# Side-chain edits in a nanobody against Imm1

The binder covered a mostly β-stranded surface of the immunity protein Imm1 from *Actinoplanes*, where hydrophobic side chains lay among threonines and acidic residues. All structures and effects on binding were computed, and none was measured.

Target sequence: MRGDSHYSRDHQLGAAMGAWAASRDSPIQTELDGPLDGDELQHIWMLTISGDHLEAVVTLFRGARAEVTVVWFSAKEDGVYTGRGTGLTPGRLTEMLEGIAVMERGGAAPAWLRPVAES

Starting nanobody: QVQLVETGGGLVQPGGSLRLSCTASGFTFSTSVMNWVRQAPGKGLEWLSGIFGPRSRTSYADSVKGRFTISRDNAKNTLYLQMNSLQPDDTAVYFCARTFTFFPRPENLEAGYWGQGTQVTVSS

Residues are numbered sequentially along each chain and belong to the binder unless marked as the target's. Initially, CDR3 placed F100 against target L36, L41, I44, M46, T59 and F61, while R98 formed a salt bridge with target D33. CDR2 lay over target E55, A56, V57, V71 and F73, and T31 in CDR1 hydrogen-bonded to target E31. Each mutant was made from the best design so far, called the parent sequence.

## F52→M + A111→I

This mutant was predicted to bind better and became the parent sequence. In CDR2, M52 kept the phenylalanine's contacts with target E55, A56, V57 and V71 and added target T69. In CDR3, A111 had only grazed target L41, whereas the larger I111 rested against target F61. Either edit may have improved the packing.

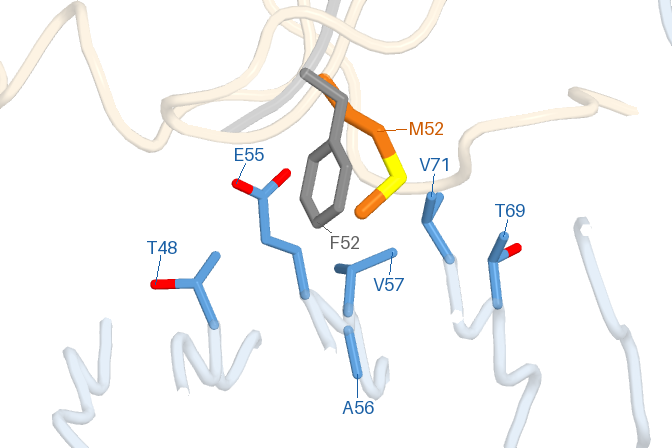
F52→M with the old side chain gray, the new one orange, and target E55, V57, T69 and V71 blue. The close-ups each come from a single predicted structure, whose polar contacts are dashed; the text goes by what most predictions agree on, which may be fewer bonds.

## T28→R + F102→L

Predicted affinity was far lower. R28 in CDR1 turned a hydrogen bond with target E31 into a salt bridge, and L102 in CDR3 still touched target T69. Elsewhere, R57 lost target V80 and E118. The new charge pair evidently did not offset the other changes.

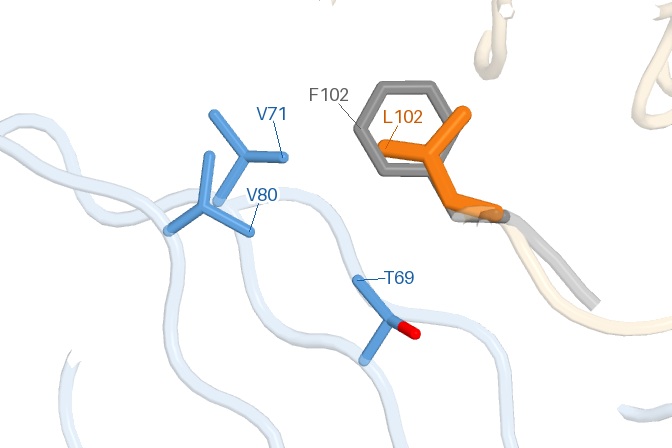
F102→L beside target T69, V71 and V80.

## P54→A + F103→S

The pair came out behind in the prediction. A54 in CDR2 added a backbone hydrogen bond to target E55, but S103 in CDR3 gave up the ring's contacts with target V80, T82 and V116. Losing that nonpolar cover was a plausible cause, though neither edit was tested alone.

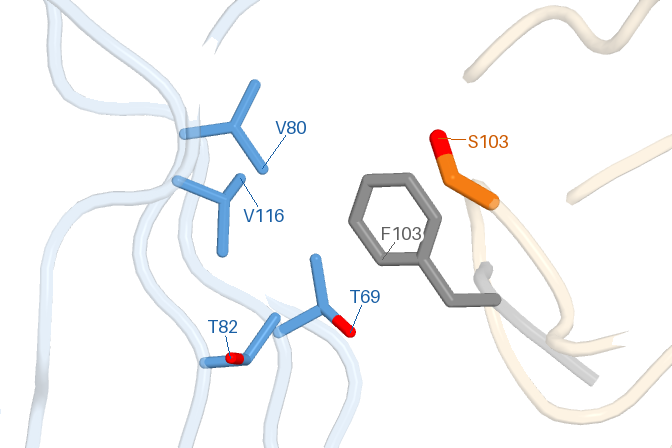
F103→S near target V80, T82 and V116.

## R57→Y

Predicted affinity was about unchanged, and the edit was not kept. At this CDR2 position, tyrosine lay against target V71 and V80 as arginine had, but could not form its salt bridges with target D78 and E118. Those bridges therefore appeared dispensable.

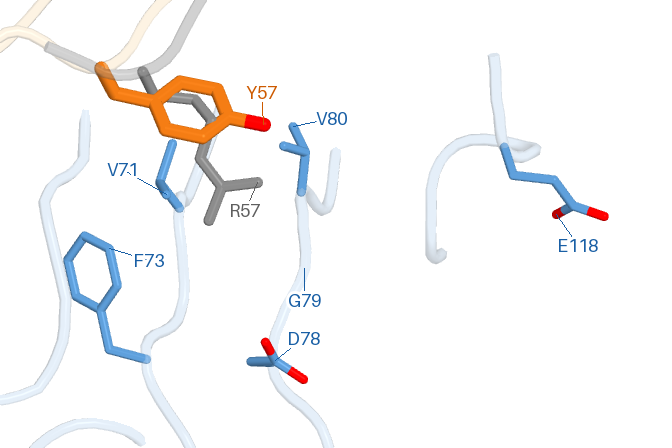
R57→Y among target V71, D78, V80 and E118.

## R98→G + G112→L

These CDR3 edits were predicted to weaken binding. Glycine removed the salt bridge with target D33. G112 had skimmed target L41, whereas L112 met target V116 with the nanobody in a different orientation, so the effects of the two edits could not be separated.

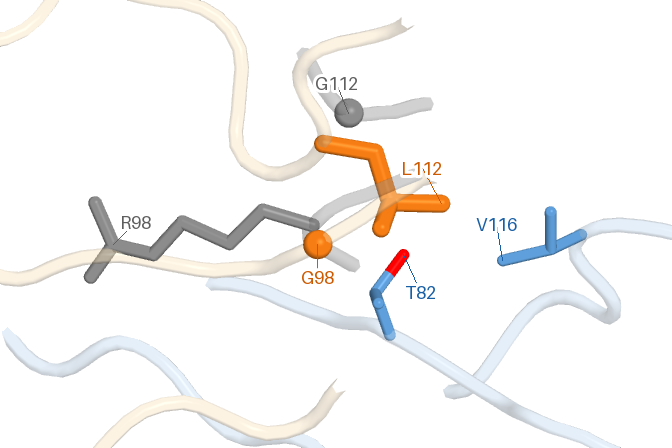
R98→G + G112→L with target T82 and V116, the old binder overlaid on the new pose.

## E110→D + G112→E

This CDR3 mutant fell far behind in the prediction and could not be placed reliably on the target. Previously, E110 had made no lasting contact and G112 had just reached target L41. An added carboxylate may have been poorly suited to a hydrophobic patch with acidic neighbors.

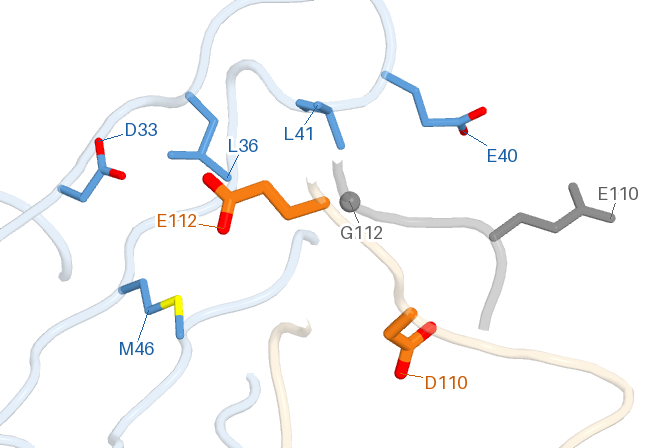
E110→D + G112→E with target D33, L36, E40 and L41.

## R57→I + T99→V

The prediction put this mutant roughly level with the parent sequence, which was retained. I57 kept target V71 and exchanged target V80 and the arginine's salt bridges for packing against target E55 and F73. In CDR3, V99 lost only a marginal contact with target M46.

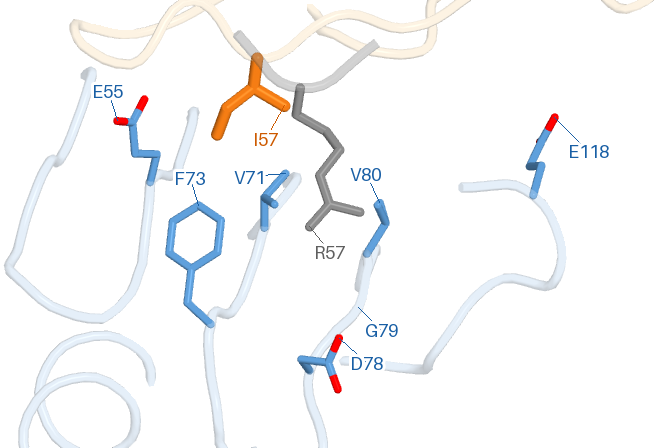
R57→I beside target E55, V71, F73 and V80.

## G53→R

Arginine at this CDR2 position made predicted binding far worse. Glycine had brushed target E55, and R53 made only glancing contacts with target T48, I49, S50 and E55, while neighboring P54 lost its packing on target E55. The loop may have needed glycine's small size or backbone freedom.

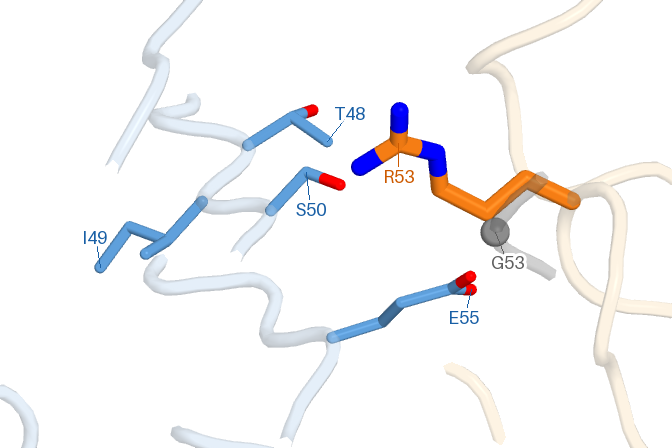
G53→R near target T48, I49, S50 and E55.

## N108→W + G112→V

Predicted affinity was lower with these CDR3 edits. Position 108 shifted from target F61 to target E67, and V112 met target L36 in place of a faint contact with target L41. T31 lost its hydrogen bond to target E31. The extra hydrophobic bulk may have disturbed the existing fit.

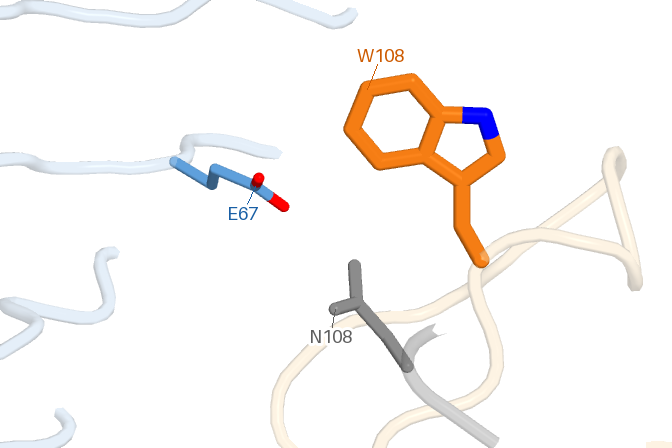
N108→W beside target E67, the old binder overlaid on the new pose.

## Y113→W

This mutant was predicted to bind far worse. Y113, at the end of CDR3, had rested on target L41, whereas tryptophan only skimmed target L36. R57 also lost target V80 and E118. The larger ring probably did not fit the tyrosine's place.

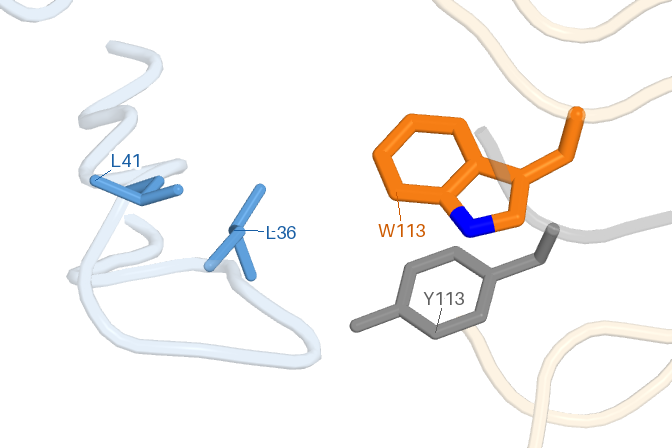
Y113→W with target L36 and L41.

## V33→W + S59→P

The pair came out far behind in the prediction, with no dependable model of the complex. V33 in CDR1 had touched target V57, while S59 in CDR2 had no stable contact. Tryptophan could have crowded the interface, or proline could have distorted the binder's backbone.

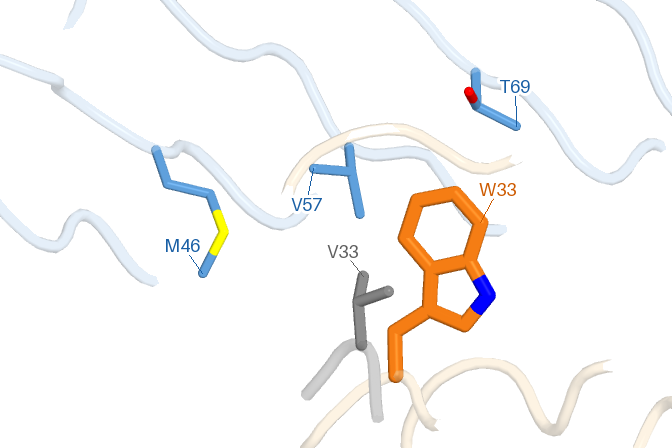
V33→W near target M46, V57 and T69.

## I111→T

Threonine lowered predicted affinity. Packing against target F61 gave way to light contacts with target L41, I44 and F61. This single edit suggested that the nonpolar patch preferred isoleucine to a smaller, polar side chain.

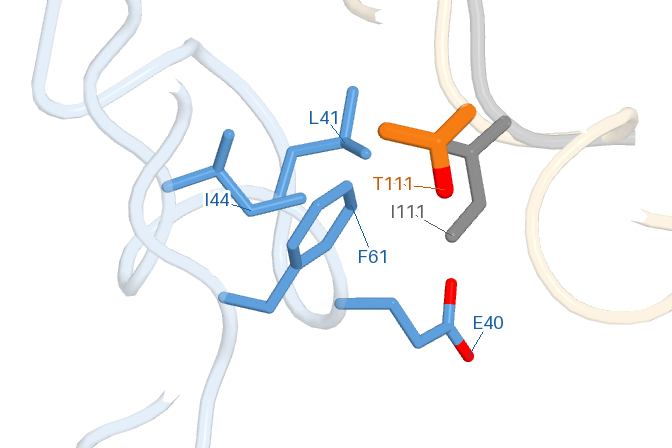
I111→T among target L41, I44 and F61.

## P54→K

Predicted affinity was higher, and K54 entered the parent sequence. Proline had packed against target E55, whereas lysine formed a backbone hydrogen bond with it. Replacing proline frees a backbone amide, and a positive charge may have suited this acidic region. A54 had also made such a bond, but any benefit may have been masked by F103→S.

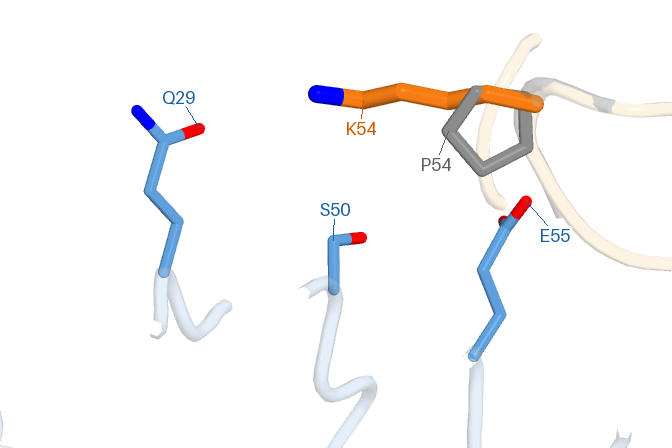
P54→K beside target Q29, S50 and E55.

## F100→I + I111→Y

Together these edits made predicted binding far worse. I100 retained target I44, M46 and T59 but traded target L36 for target F61, while position 111 moved from target F61 to target L41 and I44. Both side chains still touched the hydrophobic patch, suggesting that shape mattered as well as nonpolar character.

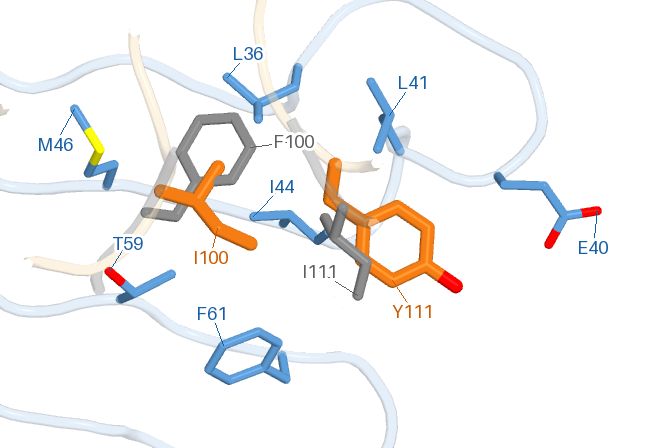
F100→I + I111→Y with target L36, L41, I44, M46 and F61.

## T101→G

This CDR3 mutant finished far behind in the prediction. Threonine had lain against target F61 and E67, whereas glycine scarcely reached target V57 and T59. F100 also lost its backbone hydrogen bond to target T59, and no new bond replaced it, which may explain the drop.

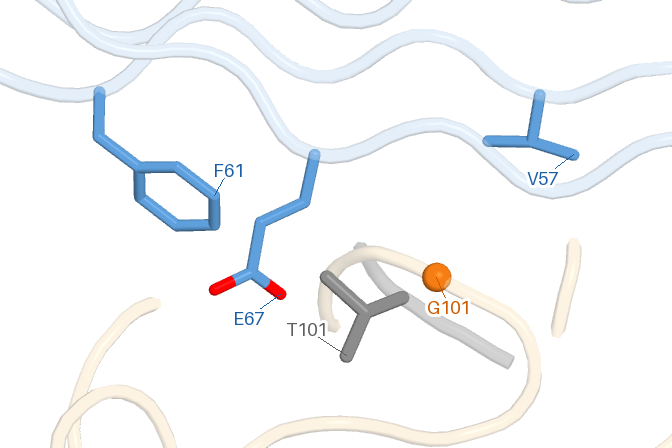
T101→G near target V57, F61 and E67.

## R55→M

Predicted affinity fell sharply. R55 in CDR2 had packed against target F73 and made a backbone hydrogen bond to target E55. Methionine merely touched target S50 and E55, and K54 lost its backbone bond too. Arginine's charge and reach probably helped seat the loop.

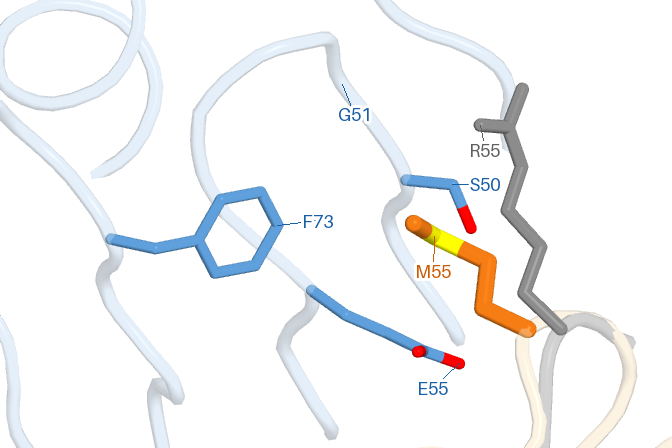
R55→M with target S50, E55 and F73, the old binder overlaid on the new pose.

## R57→Y + T101→G

This mutant came out ahead in the prediction, and both edits were carried forward. Y57 kept target V71 and V80 without the salt bridge to target D78. G101 gave up the threonine's packing but took over from F100 in hydrogen-bonding to target T59 through the backbone, and F102 gained target E67 and V68.

Alone, T101→G had been strongly unfavorable, and R57→Y had been neutral in an earlier parent sequence. The combination apparently let CDR3 settle differently, although the contacts did not show how Y57 enabled this.

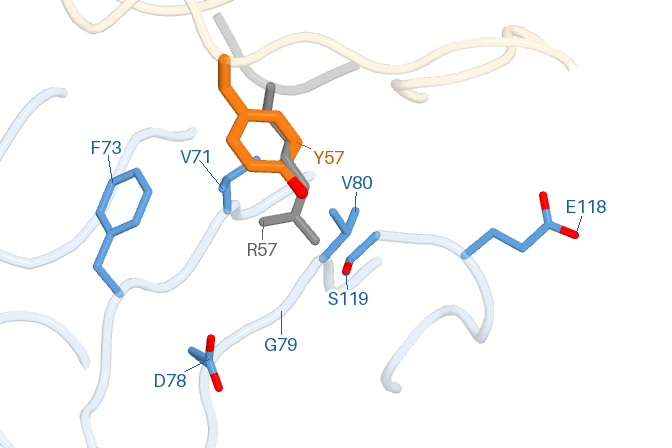
R57→Y beside target V71, F73, D78 and V80.

## S32→Y

This CDR1 mutant was predicted to bind far worse. Serine had only grazed target M46, whereas tyrosine packed against it and hydrogen-bonded to target D33. However, R98 lost its salt bridge to that aspartate, and G101 its bond to target T59. The new contacts seemed to displace more valuable ones.

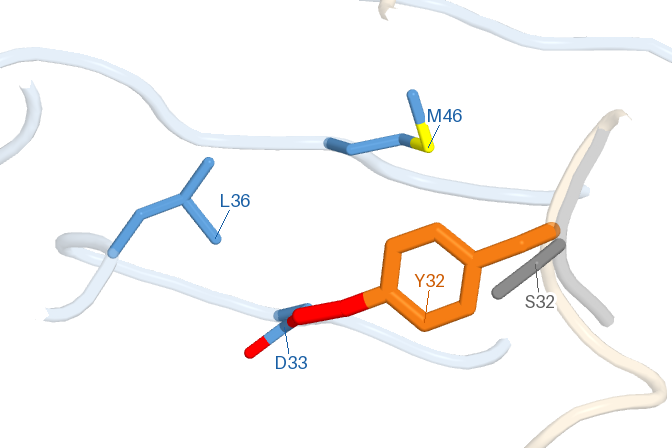
S32→Y with target D33, L36 and M46.

## The resulting design and the target's preferences

The best design carried F52→M + P54→K + R57→Y + T101→G + A111→I. It was predicted to bind far better than the starting nanobody, with a confidently modelled interface.

Final sequence: QVQLVETGGGLVQPGGSLRLSCTASGFTFSTSVMNWVRQAPGKGLEWLSGIMGKRSYTSYADSVKGRFTISRDNAKNTLYLQMNSLQPDDTAVYFCARTFGFFPRPENLEIGYWGQGTQVTVSS

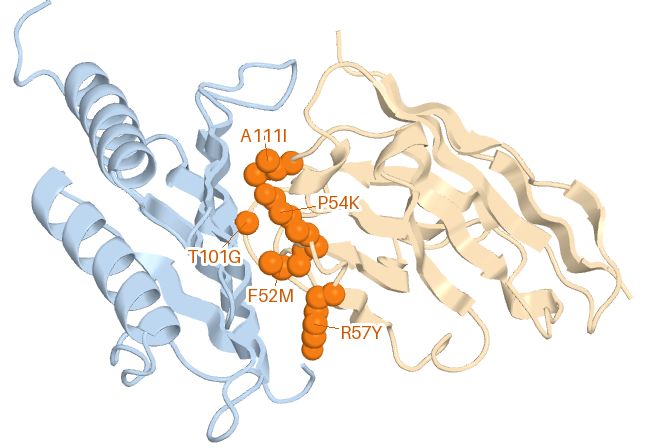
The final complex, with the target pale blue, the binder pale orange and the changed side chains as orange spheres.

On the hydrophobic patch around target L36, L41, I44 and M46, the predictions favored aromatic F100 and Y113. They also preferred isoleucine to threonine at 111, although I111 was not among the final model's main contacts. R98 paired with target D33, and a backbone hydrogen bond tied CDR3 to target T59. Glycine at 101 was favored only alongside Y57, with the rings of F102 and F103 covering target E67 to T69 and T82 to R84.

In CDR2, the predictions favored a small G53 followed by basic K54 and R55, both bonded through the backbone to target E55. M52 and Y57 supplied nonpolar surface against target V57, V71 and V80, and position 57 did not need a charge.

The predictions disfavored bulky replacements at 32 and 53, tryptophan at 113 and methionine at 55. Mutants that replaced V33, R98, F100, F102, F103 or G112 also fell behind, though each carried a second edit that may have contributed.